Side-chain changes in an antibody Fv directed at a muconolactone isomerase domain

This site asks a binder to cover small nonpolar side chains and a tyrosine ring while also accommodating a glutamate and a lysine, whose charges are costly to bury without partners. It spans helices and loops of a muconolactone isomerase domain-containing protein from a Chloroflexota bacterium. All structures and binding effects described here are computed, and none is measured.

Target sequence: MRFLTTETLKAPPTAEVQALMPAELAKVKELTEQGLVSAFYIAADRSGAWMVWNVDSQAALEELHNTLPLHPYLNSEITVLAEEM

Starting Fv: VH: DVQLQESGPSLVKPSQTLSLTCSVTGDPSLAPVVSWIRKFPGNRLEYMGYVSSDGSTYYNPSLKSRISITRDTSKNQYYLDLNSVTTEDTATYYCANAGYEYWGQGTLVTVSA VL: DIVLTQSPATLSVTPGNSVSLSCRASQSIDDHLHWYQQKSHESPRLLIKFADELESGIPSRFSGSGSGTDFTLSINSVETEDFGMYFCQQLDSDPLTFGGGTKLEIK

Folding the sequences together gives this model.
């Protein structure tokens, strides 16, 4: 199944939140190499991000999303996508 | 899951350096930024600072140049050094991930002559 | 630094009754506040994130409310395992700071 997550920060980043960014990018790269994420876009001002996920279910998506270093600081909206055309 | 555990001496003499280790086991990707927090007698909590897996740091200004937080990524270990300690540094020391979902069990360090 | 003032310092309650714990910030912190429980000889346990978001695995008798400067942790029908210390923490501005705590004890 394909999902879009729309990610926004819950708060302006403190030092700890900013320090999570390199780890977040590394985790997204790992997920992309595994074929679990097929698109990743970051707003130019870092206020938000968009990710396309290729996973078996929303439960599997939520489990993987919880491994993102920034997940405690993100508001995430999930949209189910049609299969790729 | 990830587990964090503090280790180090329980007794340190005034003017010495307090040195603690936070060992991270399980999934280290859940703790790429490790923070140190201490609890004084009387239940006051103080945020001390963090180190990230890429080596960046932040230190509470209250600790100024006395504090150093470092890491060894090959061992999944994070270190706290606090220089020139006094009896006022007696506290239980904790490490935690930046989301504060995972905490070590804490280690009591007493600073006494 | 942002000062968090928790009140009361000690709250005595009979199990089965409900309680509310206060945390007040020295300036607006929006909803950037966490609540923790710490029992004797244990590490802090995250209960509530961002003022009102219940952490996974925390019983639903715990709830949080408030924004700006006034925040409340509510425990509906207190159970014996709920006795201990409760702390608030602000995550709005560096350095991160904690409140002085409220001790919840049996009446």
């Amino acid at each position: 199944m394909r999902f879009l997550t729309t990610e926004t920060l819950k708060a302006p980043p403190t030092a700890e939140v900013q320090a999570l960014m390199p780890a977040e990018l590394a985790k997204v790269k790992e997920l992309t190499e595994q074929g679990l994420v097929s698109a990743f876009y970051i707003a130019a001002d870092r206020s938000g991000a968009w990710m396309v996920w290729n996973v078996d279910s929303q439960a599997a998506l939520e489990e993987l999303h919880n491994t993102l270093p920034l997940h405690p600081y993100l508001n995430s909206e999930i949209t189910v996508l049609a299969e790729e055309m | 899951d990830v587990q964090l555990q503090e280790s180090g001496p329980s007794l340190v003499k005034p003017s010495q350096t307090l040195s603690l280790t936070c060992s991270v086991t399980g999934d280290p990707s859940l703790a790429p930024v490790v923070s140190w927090i201490r609890k004084f007698p009387g239940n006051r909590l103080e945020y001390m600072g963090y180190v990230s897996s890429d080596g960046s740091t932040y230190y509470n200004p209250s600790l100024k140049s006395r504090i150093s937080i470092t890491r060894d990524t090959s061992k999944n270990q994070y270190y706290l050094d606090l220089n020139s300690v006094t009896t006022e540094d007696t506290a239980t020391y904790y490490c935690a991930n930046a989301g504060y979902e995972y905490w070590g069990q804490g280690t009591l360090v007493t600073v006494s002559a | 630094d942002i000062v968090l003032t928790q009140s009361p310092a000690t709250l005595s309650v009979t199990p089965g009754n409900s309680v509310s714990l206060s945390c007040r910030a020295s300036q607006s912190i929006d909803d950037h506040l966490h609540w923790y429980q710490q029992k004797s000889h244990e590490s802090p346990r995250l209960l509530i994130k961002f003022a009102d978001e219940l952490e996974s695995g925390i019983p639903s008798r715990f709830s949080g409310s408030g924004s700006g400067t006034d925040f409340t942790l509510s425990i509906n029908s207190v159970e014996t395992e709920d006795f201990g210390m409760y702390f608030c923490q602000q995550l709005d501005s560096d350095p991160l700071t904690f409140g002085g705590g409220t001790k919840l004890e049996i009446k």

HC and LC mark the binder's heavy and light chains, each numbered sequentially rather than by an antibody scheme; residues without a prefix belong to the target. Initially, HC Ser35, HC Tyr47 and HC Tyr100 hydrogen-bond to Glu16, HC Val33 covers Ala19 and Leu20, and LC Glu53 pairs with Lys10. Each variant is built from and compared with the parent sequence, the best design up to that point.

(1) HC L30H with LC F50L leaves the predicted hold on the target far looser. In the parent sequence, HC Leu30 touches Thr67 and LC Phe50 lies against Lys10 and Tyr73. The variant cannot be placed reliably, so its contacts are unknown, although losing a flat ring beside Tyr73 is a plausible cost.

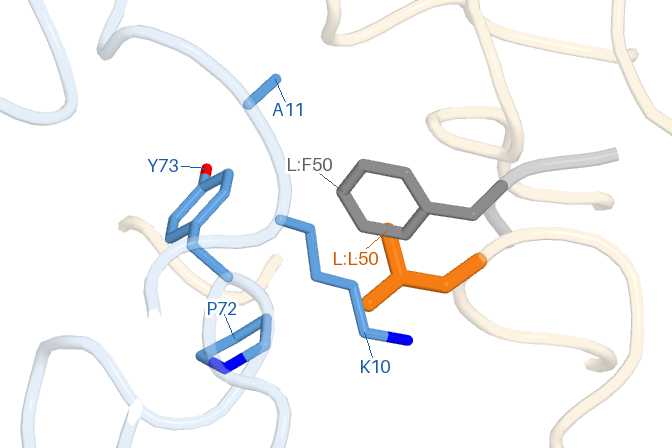
LC F50L near Lys10, Ala11, Pro72 and Tyr73, with the old side chain gray, the new one orange and target residues blue. Only one of the repeated predictions is pictured each time, with dashes for its possible hydrogen bonds; a bond that most other predictions lack is treated as absent in the text.

(2) For HC D54H with HC S56L, the computed binding verdict is unfavorable. The original side chains only graze the target, whereas HC His54 rests against Pro22 and Ala23, and HC Leu56 against Ala19. The added contact does not explain the decline.

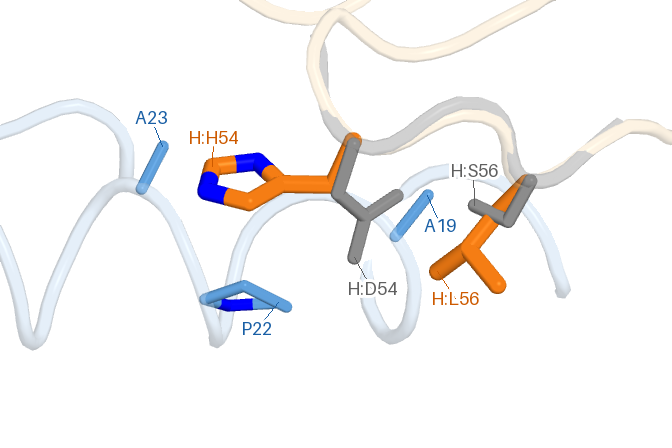
HC D54H and HC S56L beside Ala19, Pro22 and Ala23.

(3) HC V33F with HC Y100R appears to improve modelled binding. HC Arg100 replaces the tyrosine's hydrogen bond to Glu16 with a salt bridge, while HC Phe33 keeps Ala19 and Leu20 and also reaches Glu16. A countercharge should suit a covered carboxylate, but the two effects are not separated. Both changes enter the parent sequence.

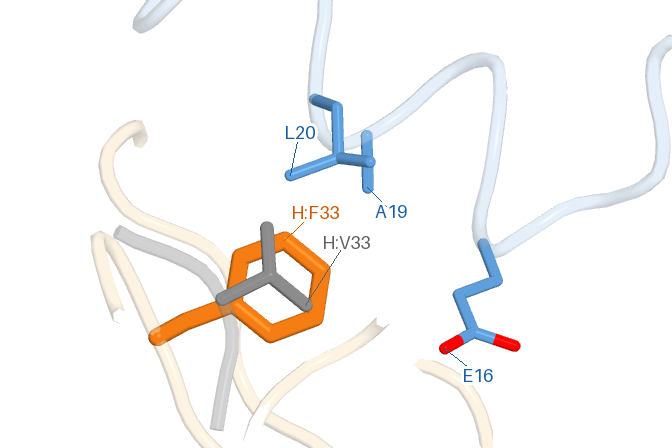
HC V33F with Glu16, Ala19 and Leu20.

(4) HC S35L, HC Y50F and HC A98Y together are predicted to leave the binder about equally potent. HC Leu35 moves against Glu16, and HC Phe50 keeps its nonpolar contacts but loses the hydrogen bond to the Ala15 backbone. HC Tyr98 gives up Glu16, extends to Pro69, Pro72 and Tyr73, and bonds to the Pro69 backbone. Gains and losses may cancel, and the parent sequence stands.

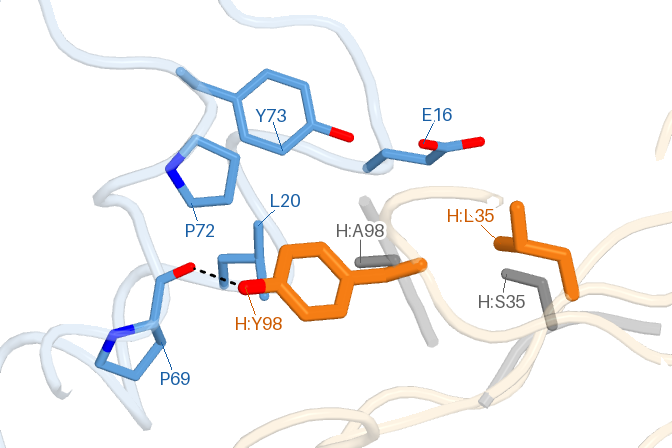
HC A98Y and HC S35L among Glu16, Leu20, Pro69, Pro72 and Tyr73.

(5) In silico, HC S53M, LC F50A and LC L91Y should lower affinity. LC Ala50 gives up the ring's contacts with Lys10, Ala11 and Tyr73, and HC Met53 finds no lasting partner. LC Tyr91 adds contact and a hydrogen bond with Pro72, but the binder repositions and HC Ala98 leaves Glu16 and Leu20. The new contacts apparently do not repay these losses.

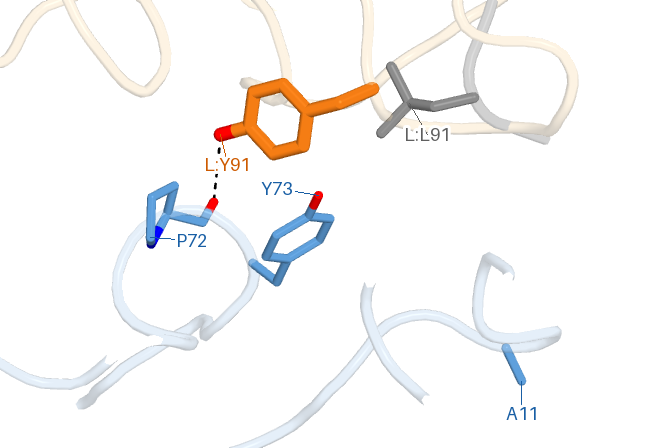
LC L91Y near Ala11, Pro72 and Tyr73.

(6) HC F33V, HC S56D and LC D92H tighten the predicted hold on the target, and all are retained. The restored HC Val33 covers Ala19 and Leu20 without reaching Glu16, so the phenylalanine seems dispensable. HC Asp56 merely brushes Ala19, and LC His92, like the aspartate before it, skims Thr14. HC Tyr47 regains contact with Glu16 and LC Leu96 meets Thr14, but no single change clearly accounts for the gain.

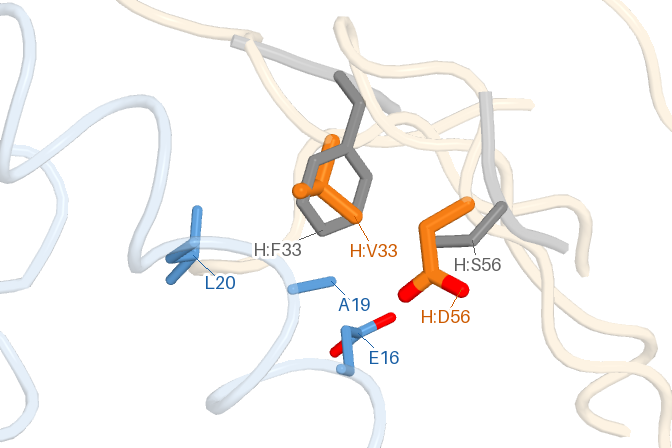
HC F33V and HC S56D shown with Glu16, Ala19 and Leu20.

(7) With HC D56K and HC A98L, the predicted verdict on binding is unfavorable. HC Lys56 loses the aspartate's faint contact with Ala19. HC Leu98 keeps Glu16 but loses Leu20 and the backbone hydrogen bond to Tyr73, suggesting that its branched side chain fits this space less well than alanine.

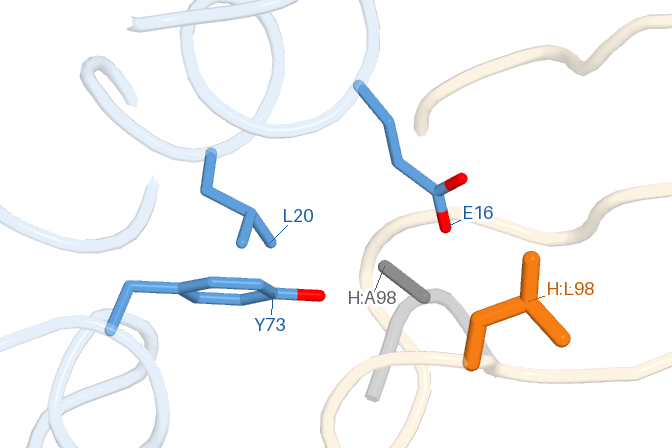
HC A98L beside Glu16, Leu20 and Tyr73.

(8) HC V33M, HC G99V and LC L96Q appear to impair computed binding severely. HC Met33 extends to Glu16, HC Val99 meets Pro72 and Tyr73, and LC Gln96 trades Thr14 for a hydrogen bond to Glu16. HC Ser35 and HC Tyr47 lose their bonds to that glutamate, so its rearranged surroundings may contribute.

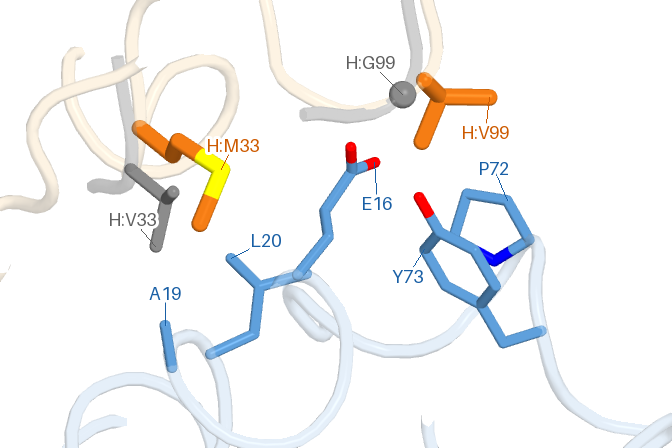
HC V33M and HC G99V with Glu16, Ala19, Leu20, Pro72 and Tyr73.

(9) HC V33R, HC D54W and HC A98S may render the binder far less potent, according to the prediction. No dependable binding geometry emerges. The original residues contact Ala19, Leu20 and Pro22, among others, and an arginine over such nonpolar surface is a likely liability, though it is not tested alone.

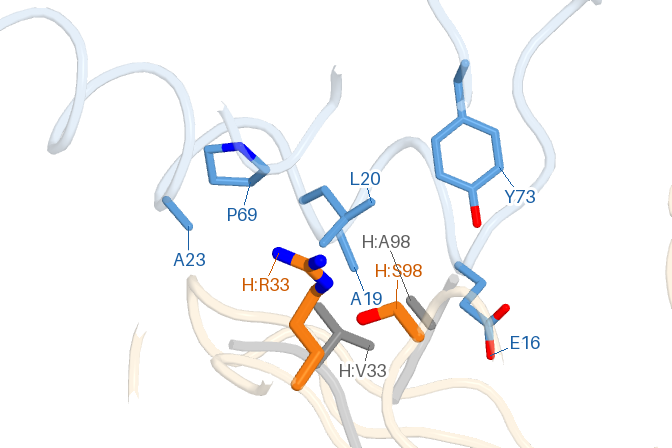
HC V33R and HC A98S, overlaid on the parent sequence's pose, near Glu16, Ala19, Leu20, Ala23, Pro69 and Tyr73.

(10) In silico, HC V33N with LC L96M should lower affinity sharply. HC Asn33 bonds to the Ala19 backbone but gives up the valine's nonpolar cover of Ala19 and Leu20, probably a poor exchange. LC Met96 moves from Thr14 to Glu16, which loses its hydrogen bonds to HC Ser35 and HC Tyr47.

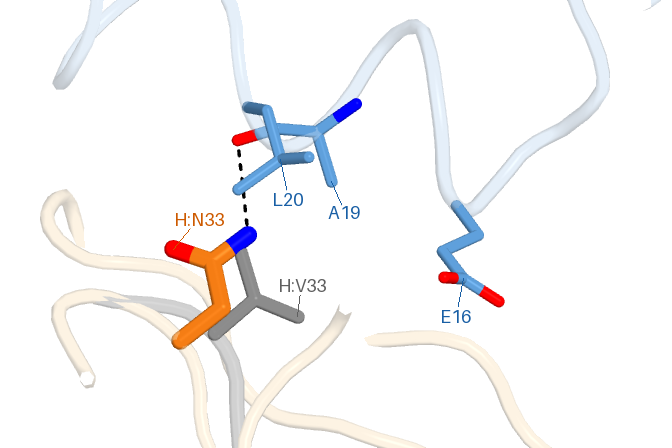
HC V33N next to Glu16, Ala19 and Leu20.

(11) HC S35D, HC G99R and LC F50Q leave the modelled hold much looser. HC Asp35 loses the serine's bond to Glu16, as expected between like charges, and HC Arg99 lies against nonpolar Leu20. LC Gln50 abandons Lys10 for Pro72 and a hydrogen bond to Tyr73. The binder settles differently, separating HC Val33 from Leu20.

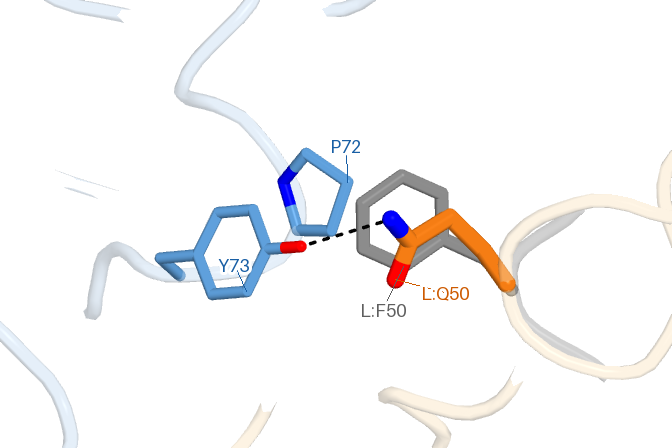
LC F50Q with Pro72 and Tyr73, the old binder overlaid on the new pose.

(12) For HC S35Q, HC R100F and LC H32Q, the computed verdict is strongly unfavorable. HC Gln35 still bonds to Glu16, but HC Phe100 replaces the salt bridge with an uncharged ring, plausibly leaving the carboxylate poorly compensated. The binder moves on the target, and LC Gln32 meets Tyr73 instead of Ala11.

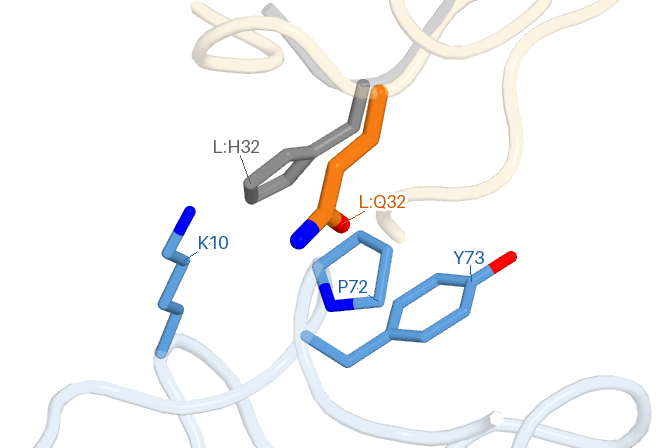
LC H32Q near Lys10, Pro72 and Tyr73, the old binder overlaid on the new pose.

(13) HC P32N, HC S53Y and LC H32Y appear to impair predicted binding greatly. HC Asn32 keeps Ala23, HC Tyr53 gains Pro22 and Ala23, and LC Tyr32 adds Lys10, with both tyrosines bonding to the target backbone. These contacts do not explain the result; losing the proline's restraint on its loop is one possibility.

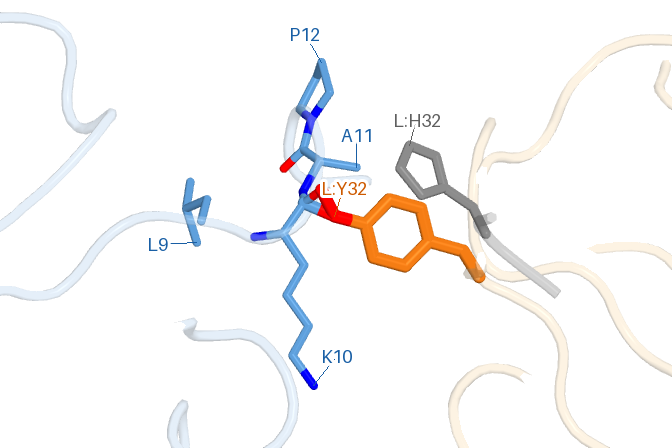
LC H32Y beside Leu9, Lys10, Ala11 and Pro12.

(14) HC Y50N, HC G99L and LC F50Q are expected to render the binder far less potent. HC Asn50 scarcely reaches Ala15, Glu16 and Ala19, which the tyrosine covers. HC Leu99 gains Pro72 and Tyr73, while LC Gln50 leaves Lys10 and Tyr73 for His71 and Pro72. Replacing both rings with amides probably sacrifices useful nonpolar contact.

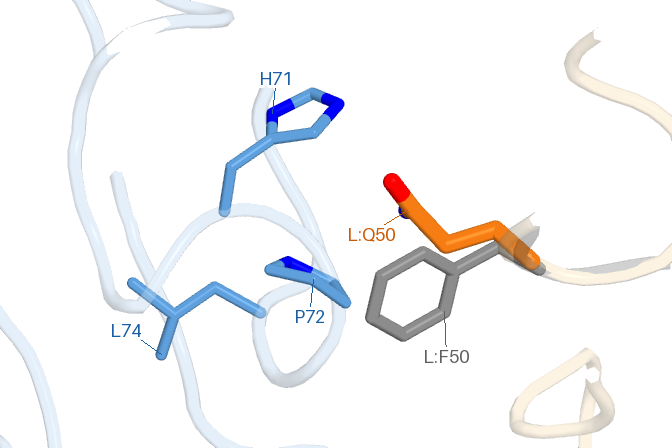
LC F50Q with His71, Pro72 and Leu74, the old binder overlaid on the new pose.

(15) In silico, HC S52F, HC D54I and HC A98L should lower affinity markedly. HC Phe52 reaches Ala19 and Pro22, but HC Ile54 loses Pro22 and HC Leu98 again lacks the backbone bond to Tyr73. HC Val33 loses Ala19 and Leu20, suggesting that the added bulk holds it off the helix.

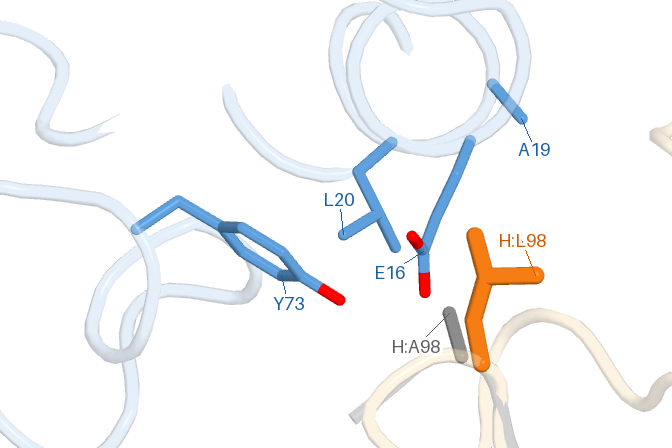
HC A98L among Glu16, Ala19, Leu20 and Tyr73.

(16) HC Y50L, HC E101L and LC D31A leave the predicted hold tighter and are carried forward. HC Leu50 still covers Ala15, Glu16 and Ala19, without the tyrosine's hydrogen bond, and HC Ser52 and LC Asp94 gain contact with Ala19 and Ala15, respectively. HC Leu101 and LC Ala31 make no persistent contact, although removing two acidic groups may ease the approach to Glu16. The gain comes despite loss of the HC Ser35 and HC Tyr47 bonds to Glu16, so these are not indispensable.

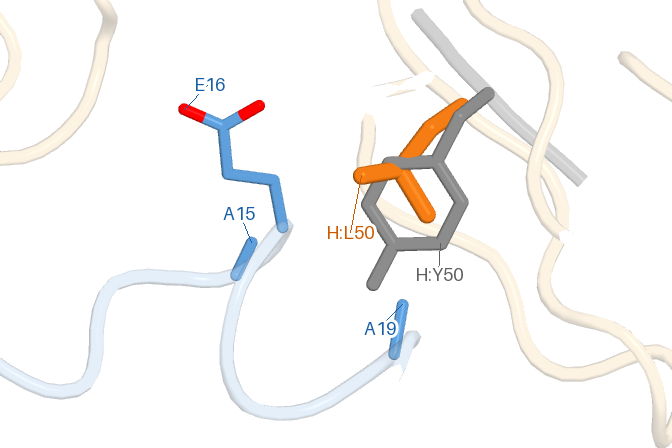
HC Y50L against Ala15, Glu16 and Ala19.

(17) With HC A98F, LC H32V and LC F50V, the modelled verdict is unfavorable. HC Phe98 gains Pro69 but loses the backbone bond to Tyr73. LC Val32 gives up the histidine's bond to the Lys10 backbone and its contacts with Ala11 and Pro12, while LC Val50 trades Tyr73 for Pro72. The LC Glu53 salt bridge to Lys10 also breaks, consistent with a weaker grip on that loop.

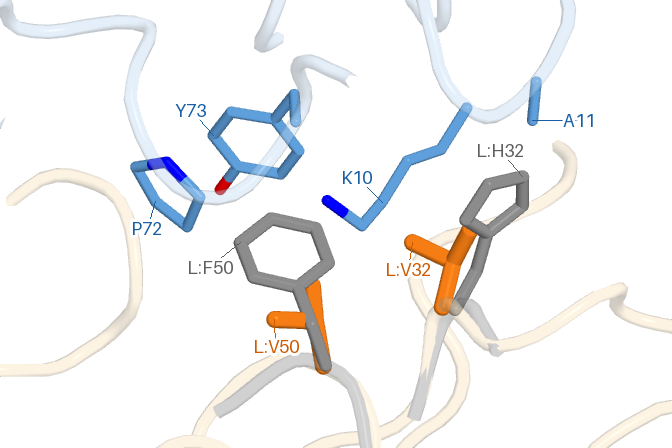
LC H32V and LC F50V near Lys10, Ala11, Pro72 and Tyr73, the old binder overlaid on the new pose.

(18) HC G99I with LC L96I appears to have essentially no effect on predicted binding. HC Ile99 rests against Pro72 and Tyr73, adding contact that glycine lacks, while LC Ile96 only grazes Glu16, as the leucine does. HC Leu50 loses Ala15, perhaps offsetting the gain, and neither change is kept.

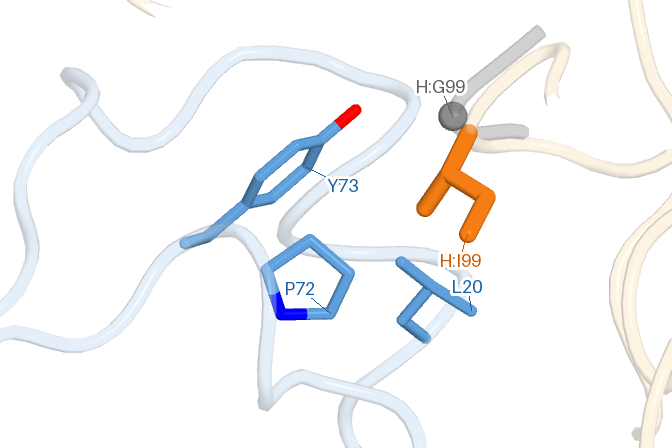
HC G99I with Leu20, Pro72 and Tyr73.

Variant 16 is the best overall, with a confidently modelled interface and much better predicted binding than the starting Fv. It carries HC Y50L, S56D, Y100R and E101L, and LC D31A and D92H.

Final Fv: VH: DVQLQESGPSLVKPSQTLSLTCSVTGDPSLAPVVSWIRKFPGNRLEYMGLVSSDGDTYYNPSLKSRISITRDTSKNQYYLDLNSVTTEDTATYYCANAGRLYWGQGTLVTVSA VL: DIVLTQSPATLSVTPGNSVSLSCRASQSIDAHLHWYQQKSHESPRLLIKFADELESGIPSRFSGSGSGTDFTLSINSVETEDFGMYFCQQLHSDPLTFGGGTKLEIK

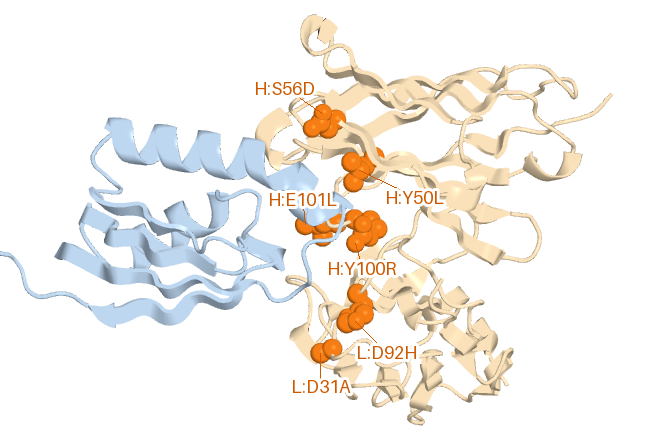
The final complex, with the target pale blue, the binder pale orange and side chains that differ from the start as orange spheres.

Because every variant combines changes, preferences at single positions remain inferences. On the helix, the predictions favor a positive partner for Glu16, supplied by HC Arg100, and nonpolar cover for Ala15, Ala19 and Leu20. Valine or phenylalanine serves at HC 33, and leucine or an aromatic ring at HC 50. HC Pro32 and HC Asp54 contact Ala23 and Pro22, and HC Tyr58 and LC Asp94 meet Ala15.

Around Lys10 and Tyr73, the predictions favor LC Phe50 against both residues, LC Glu53 as the lysine's countercharge, and LC His32 along the adjoining loop. They also favor a residue at HC 98 that preserves the backbone bond to Tyr73, as alanine and tyrosine do.

The predictions disfavor polar or charged side chains at HC 33, a small amide at HC 50, an acid beside Glu16, added bulk at HC 52 to 54, and replacement of the ring at LC 50. Extra contact with Pro72 or Tyr73 is no guarantee of better predicted binding, particularly when established contacts are lost with it.